The target is an HPt domain-containing protein from Flavobacteriaceae.

Target sequence: MDVVPNLDYICQLSQGDKSFIHEILQVIKKELPLEIWTYNLHLAEEDFVMAAEDVHKLKHKISILGMEKGYHLAVDHEENLIKGNVSLKLDFDEILELMLCFIEKT

Starting minibinder: SGEARRTIESGNGEAIFRLANQYHRKIQKAGKNNDIKELKKLIRDIIEIIKLAEKHGLKLFAIIFKFLLKLARRALKQAKAN

In silico complex, binder last:
């Protein structure tokens, strides 16, 4: 639950309103692949300030998908990137892959 | 409110989600009590929150608060009818 993507937060908030849940998922499906691609581009260019901004955007989607531990890791990764520290990159990549797999299944 | 403004401006998704839950609970309570005054206040607050979220590129949170606005407006309509 706290490391696996889920809809618990948005379902609880919406009381099962399928139109609302669909709208949230459509936005994530549209934006997530491009945001991940952009993040990887900035890392490859060693533009760590822009990579941190990318993580800032990605962590909101992590939070919406109920990944509480993933969100805290994303906060740490964002701070590390501002300092040029990439030590959490592999852990963060795993979070992103879980998100991609989840939204593809819808 | 200033607290809501600071929460949105912080970009802290967990805090913003907690703010959404607080507003949801307030709407439910005010709706149950037919509290027209509180519902009107909540609607004004939520409209401002939506504007702030859109200003700061928080599209998903803007959608969440737009859903809360719909709930508050339904509750207000019902409270006025009772």
């Amino acid at each position: 639950m706290d490391v696996v993507p889920n809809l618990d937060y948005i379902c609880q908030l919406s009381q099962g309103d399928k139109s609302f849940i669909h709208e949230i998922l459509q936005v994530i499906k549209k934006e997530l692949p491009l945001e991940i691609w952009t993040y990887n581009l900035h890392l490859a260019e060693e533009d760590f300030v822009m990579a941190a901004e990318d993580v800032h955007k990605l962590k909101h989607k992590i939070s919406i998908l109920g990944m509480e531990k993933g969100y805290h890791l994303a906060v740490d990764h964002e701070e590390n990137l501002i300092k040029g520290n990439v030590s959490l990159k592999l852990d963060f990549d795993e979070i992103l892959e879980l998100m991609l797999c989840f939204i593809e299944k819808t | 409110s200033g607290e809501a403004r600071r929460t949105i401006e912080s970009g802290n998704g967990e805090a913003i989600f907690r703010l959404a839950n607080q507003y949801h609970r307030k709407i439910q309570k005010a709706g149950k009590n037919n509290d027209i005054k509180e519902l009107k206040k909540l609607i004004r607050d939520i409209i401002e929150i939506i504007k702030l979220a859109e200003k700061h590129g928080l599209k998903l949170f803007a959608i969440i608060f737009k859903f809360l606005l719909k709930l508050a407006r339904r509750a207000l309509k019902q409270a006025k009818a009772n």

Nothing here was measured in a lab: every structure is predicted, and every effect is judged from the computed interface.

Q: After F67->H in binder helix 4, is the binder predicted to attach better than before?

A: Yes. F67 rests against target S14, D17 and F20. Histidine keeps those neighbors and adds hydrogen bonds to the target backbone at L13 and S14, so a ring with polar atoms seems to suit this spot. The mutant becomes the reference, the best design so far, on which further swaps are made until one beats it.

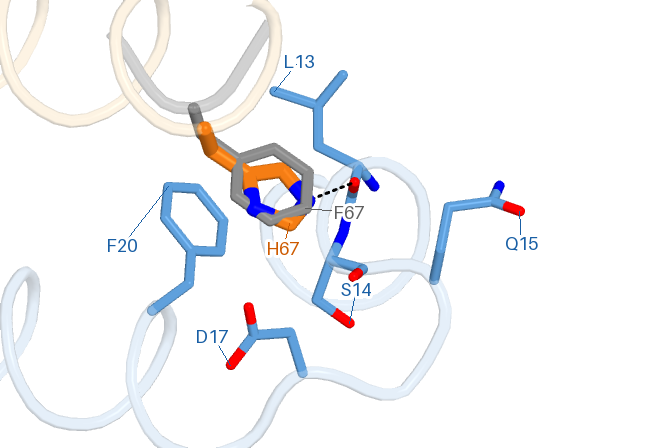
F67->H, with the old side chain gray, the new one orange, and target L13, S14, Q15, D17 and F20 blue. Each close-up shows one of several predicted models, with close polar atoms joined by dashes; the text follows the consensus of the predictions, so the two can differ.

Q: Should I63->Y and H67->S, both in helix 4, go into affinity maturation?

A: No; together they are predicted to undermine binding severely. In the reference, binder I63 nestles against target F20, E23 and I24. Tyrosine may be too bulky there, and serine gives up the H67 ring, but the mutant cannot be placed reliably on the target, so both explanations are tentative.

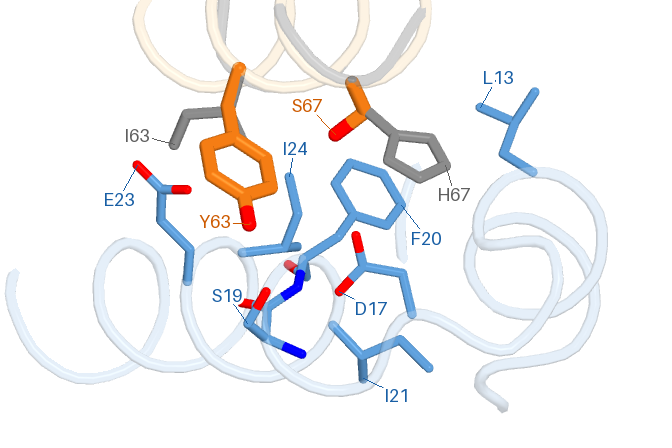
I63->Y and H67->S laid onto the reference pose, near target L13, D17, F20, E23 and I24.

Q: True or false: E14->I in helix 2 with I63->T in helix 4 changes predicted binding very little.

A: False; predicted binding deteriorates sharply, and no dependable bound arrangement emerges. In the reference, binder E14 lies against target Y71. Threonine may be too small and polar to replace I63 beside target F20 and I24, though either swap could be responsible.

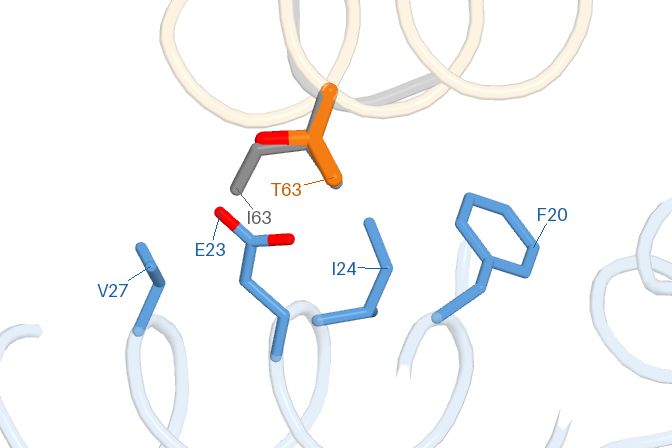
I63->T laid onto the reference pose, near target F20, E23, I24 and V27.

Q: Does F17->M with N21->Q, both in helix 2, improve modelled binding, or is the pair a liability?

A: It greatly improves modelled binding. Methionine meets the same target residues as phenylalanine (Y9, S63 and I64), perhaps fitting them more flexibly. N21 only grazes target Y9 and L13, whereas the longer glutamine settles against Y9. Binder N12 and the G13 backbone also gain hydrogen bonds to target Y71, and E14 to target H72, although binder I64 leaves target L13. Neither swap can take sole credit, and both enter the reference.

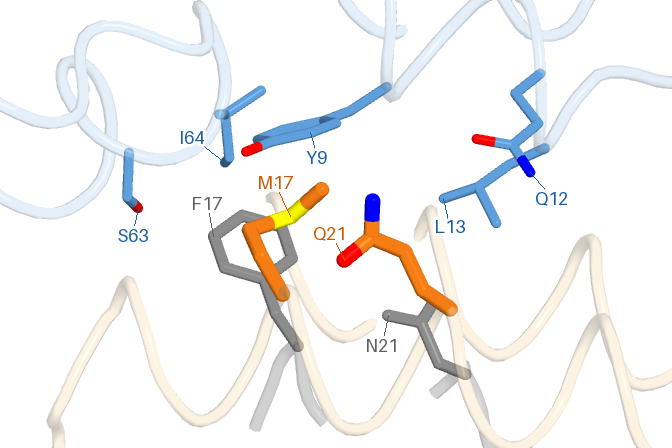
F17->M and N21->Q beside target Y9, Q12, L13, S63 and I64.

Q: How does the mutant with N12->W in a loop and L71->T in helix 4 stack up against the reference?

A: Behind it on predicted binding. Tryptophan covers target Y71 and V75 but sacrifices the hydrogen bond from N12 to Y71. Threonine scarcely reaches target Q15, which leucine leans on. Binder H24 also loses its hydrogen bond to Q15, and E14 comes close to the like-charged target E68. The added aromatic surface apparently cannot cover these costs.

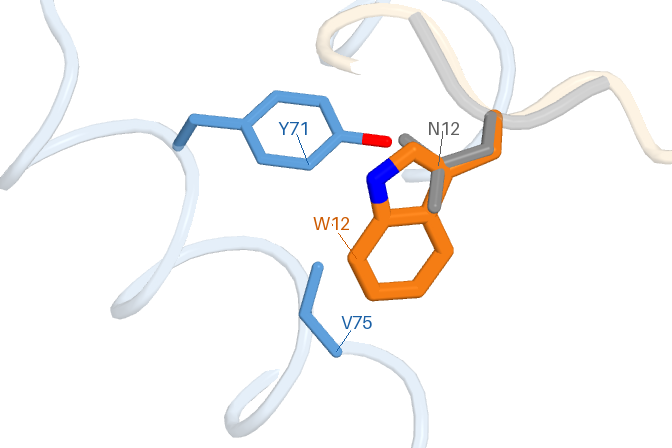
N12->W beside target Y71 and V75.

Q: After L60->R in helix 4, is the binder expected to attach better?

A: No, it is expected to attach far less well. L60 sits among target I24, V27, I28, K61 and I64, a largely hydrophobic patch. The mutant's placement is uncertain, but burying a positive charge there, next to a lysine, would plausibly be costly.

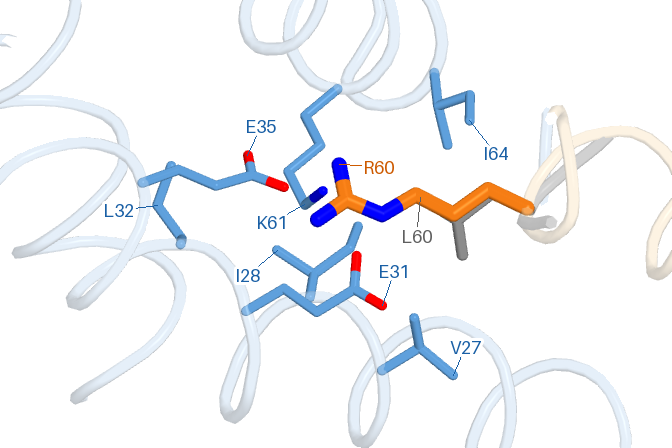
L60->R laid onto the reference pose, near target V27, I28, E31, K61 and I64.

Q: Should F61->S in helix 4 go into affinity maturation?

A: No; it badly undermines predicted binding. The F61 ring presses against target H60 and I64, while serine merely brushes H60. Nearby contacts rearrange: the binder's G11 backbone switches its hydrogen bond from target H60 to H56, G13 loses its bond to target Y71, and E14 trades target H72 for Y71. The ring probably both fills space and holds this region in register.

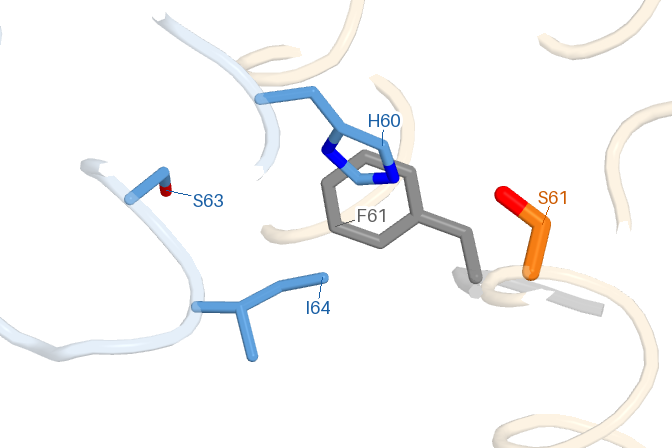
F61->S beside target H60, S63 and I64.

Q: True or false: A20->R in helix 2 with K70->R in helix 4 changes computed binding very little.

A: False; computed binding deteriorates greatly. The swapped residues' contacts do not explain it: position 20 still just skims target L13, and R70 keeps the salt bridge to target D17. Farther off, binder N12 and G13 lose their hydrogen bonds to target Y71, and E14 shifts from target H72 to Y71, suggesting that the binder sits differently.

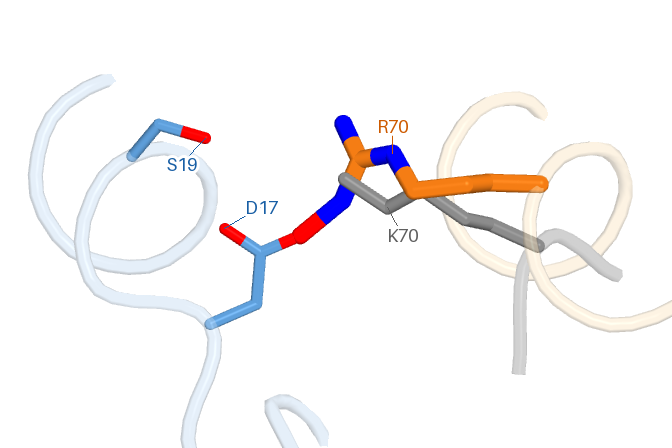
K70->R beside target D17 and S19.

Q: Does G13->Q, at the start of helix 2, improve predicted binding, or is it a liability?

A: It is predicted to be a serious liability. Glycine hydrogen-bonds to target Y71 through its backbone. Glutamine instead bonds to target H60 and touches both rings, but binder G11 and N12 lose their hydrogen bonds, and binder I64 parts from target I64. A side chain here may prevent a close approach.

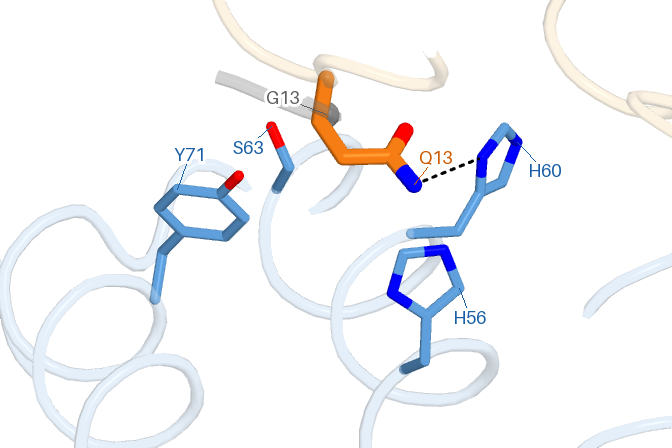
G13->Q beside target H56, H60, S63 and Y71.

Q: How does the helix 4 mutant with F61->M and K70->R compare with the reference?

A: It falls behind in modelled binding. Methionine keeps phenylalanine's contact with target I64 but loses target H60, and arginine this time forms no salt bridge with target D17. Either loss could matter, even though both swaps look conservative.

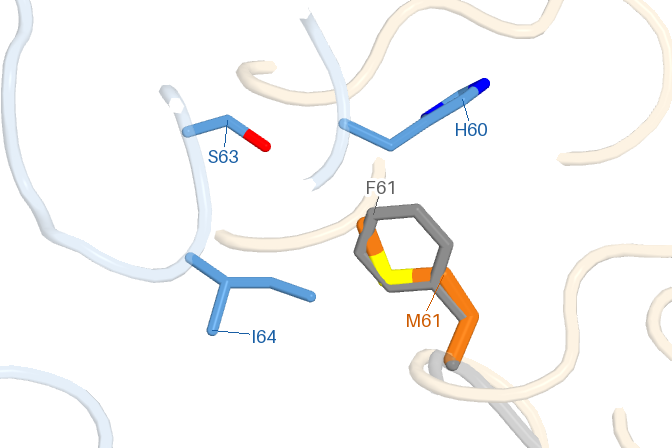
F61->M beside target H60, S63 and I64.

Q: After E14->M and H24->L in helix 2, is the binder predicted to attach better?

A: Yes, predicted attachment improves. E14 touches target Y71 and hydrogen-bonds to H72; methionine gives up that bond but spreads across target Y9, S63, E68 and Y71, and removes a negative charge near E68. Leucine likewise drops a hydrogen bond to target Q15, while staying against L13 and Q15 and adding Q12. Binder A20 now meets target L13 and Q21 bonds to target Q12, though N12 loses its bond to Y71. Broader nonpolar contact seems worth the trade, and both swaps join the reference.

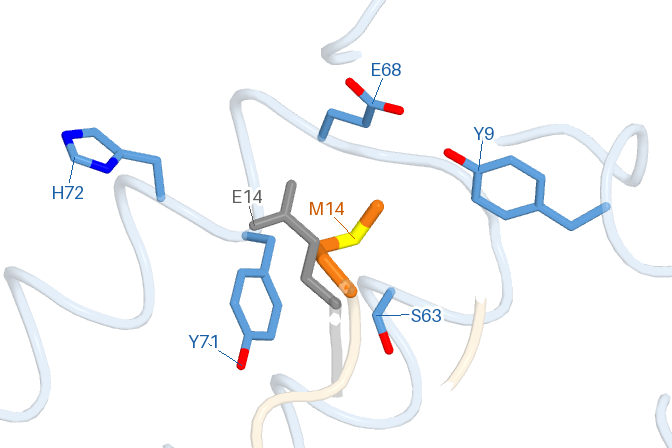
E14->M beside target Y9, S63, E68, Y71 and H72.

Q: Should K59->Y in helix 4 go into affinity maturation?

A: It is optional; predicted binding seems unaffected. K59 lies along target V27 and forms a salt bridge with target E31. Tyrosine makes no lasting contact, and binder L60 slips off target I28, so that salt bridge appears dispensable. The reference keeps K59.

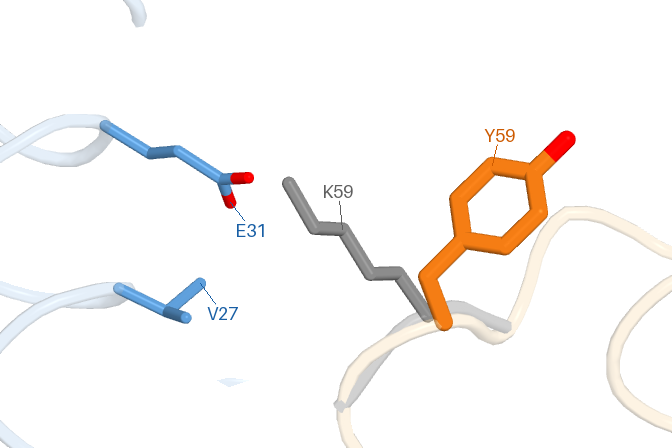
K59->Y beside target V27 and E31.

Q: True or false: N34->G in a loop with E54->Q in helix 3 changes predicted binding very little.

A: True. Neither position engages the target before or after. Binder N12 regains its hydrogen bond to target Y71 without evident benefit, and neither swap is kept.

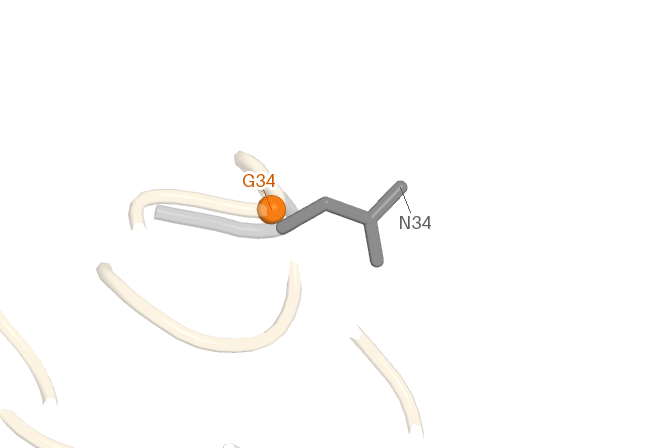
N34->G, with no target residue close enough to draw.

Q: Does I46->L in helix 3 improve modelled binding, or is it a liability?

A: Neither; it is modelled as neutral. The two hydrophobic side chains are alike in size, and neither holds a contact with the target. The reference is unchanged.

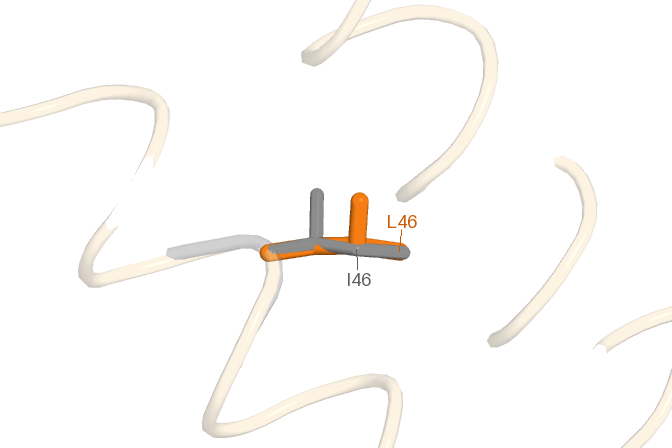
I46->L, with no target residue near enough to show.

Q: How does the mutant with L58->F in a loop and L68->P in helix 4 stack up against the reference?

A: Behind it on computed binding. Phenylalanine makes fuller contact with target H60 than leucine does, while proline loses a faint touch on target L13. Along helix 4, K59 leaves target V27, and binder I63 and I64 leave target F20. This would fit proline distorting the helix, although its effect is not isolated.

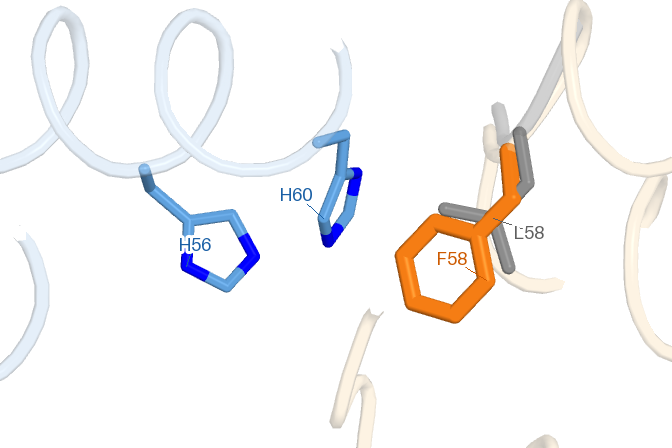
L58->F beside target H56 and H60.

Q: After R18->K and Q28->I in helix 2, is the binder expected to attach better?

A: No, it is expected to attach about as before. Position 18 has no stable target partner either way. Isoleucine loses the hydrogen bond from Q28 to target Q15 and hardly reaches it, suggesting that this bond contributes little. Neither swap is carried forward.

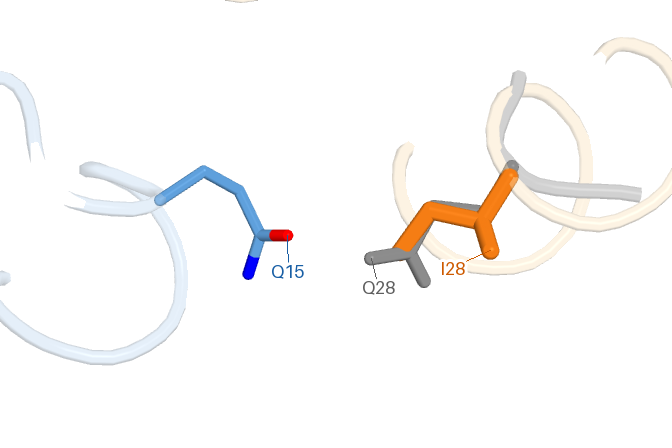
Q28->I beside target Q15.

Q: Should G11->E in a loop and A15->K in helix 2 go into affinity maturation?

A: They are optional; modelled binding seems unaffected. Glutamate preserves glycine's backbone hydrogen bond to target H60 and adds a bond to target H56, perhaps gaining little over bonding to water. Position 15 stays out of the interface. The reference stands.

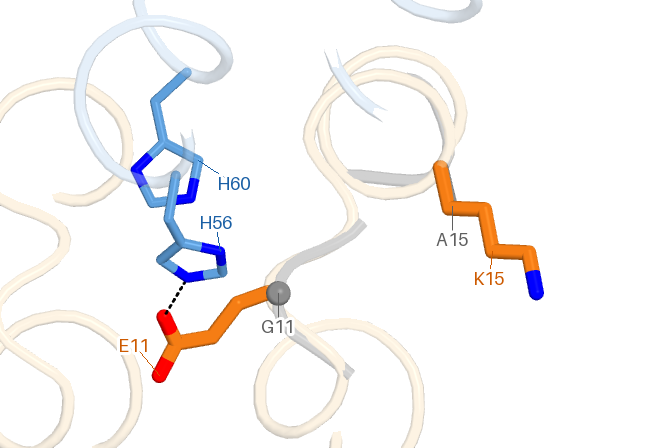
G11->E and A15->K, with target H56 and H60.

Q: True or false: Q21->F in helix 2 changes predicted binding very little.

A: True. Glutamine touches target Y9 and hydrogen-bonds to target Q12. Phenylalanine lies across target Y9, Q12 and L13 without that bond, and binder L24 loses touch with Q12. Gains and losses seem to cancel, and Q21 stays.

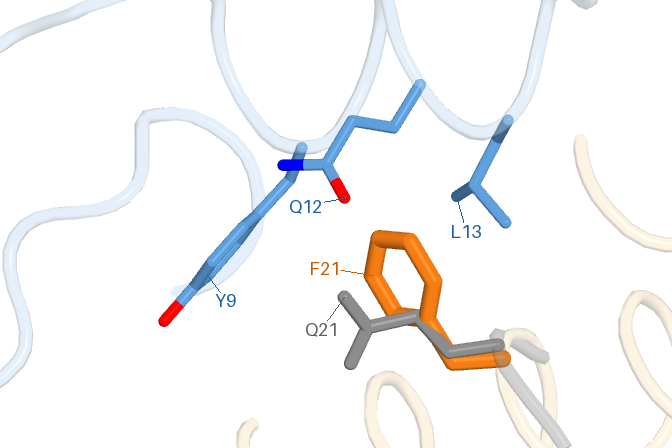
Q21->F beside target Y9, Q12 and L13.

Q: Does N12->M in a loop with L68->F in helix 4 improve computed binding, or is the pair a liability?

A: It is computed to be a liability. Position 12 only grazes target Y71 either way. Phenylalanine meets target L13 more fully than leucine does, and binder L58 gains target H60. However, binder I64 exchanges target I10 and I64 for L13, and binder L71 leaves target Q15. The larger ring may displace its neighbors, though the swaps cannot be separated.

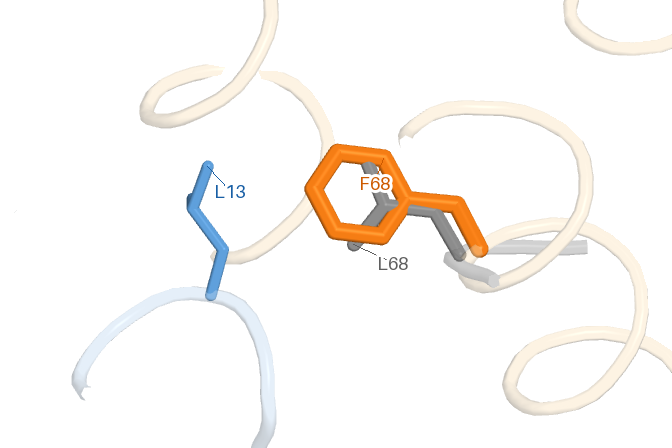
L68->F beside target L13.

The best design overall carries E14->M, F17->M, N21->Q, H24->L and F67->H, and is predicted to bind far better than the start.

Final sequence: SGEARRTIESGNGMAIMRLAQQYLRKIQKAGKNNDIKELKKLIRDIIEIIKLAEKHGLKLFAIIFKHLLKLARRALKQAKAN

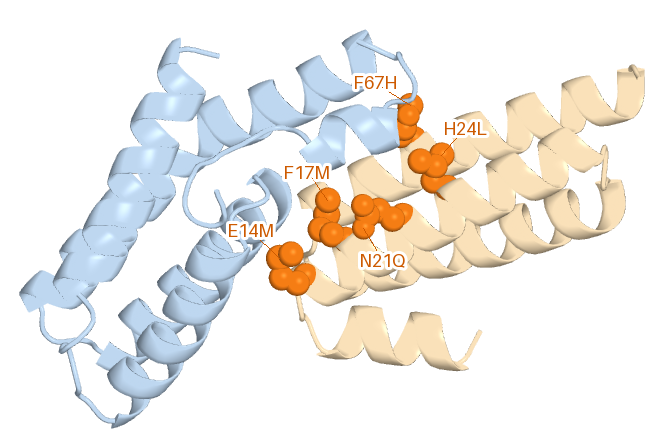
The whole final complex, with the target pale blue, the binder pale orange, and side chains that differ from the start as orange spheres.

For this target, the predictions favor a hydrophobic center on binder helix 4: L60 in the patch around target I24, V27 and I28, aromatic F61 against target H60 and I64, and isoleucines at 63 and 64 beside target F20. Next to it, they favor histidine at 67, bonding to the target backbone, with K70 retained opposite target D17.

On helix 2, they favor glycine at 13 near target Y71, flexible methionines at 14 and 17 by target Y9, glutamine or phenylalanine at 21, and leucine at 24 over target L13, bearing in mind that the gains on this helix come from paired swaps. The polar contacts of binder Q28 and K59 look optional, and the swaps away from the interface change little.

The predictions argue against arginine at binder position 60, a small polar residue at 61 and a long side chain at 13. With less certainty, because those swaps come in pairs, they also discourage tyrosine or threonine at 63, arginine at 20 or 70, and proline or phenylalanine at 68. Added contacts tend not to help predicted binding when they disturb those already in place.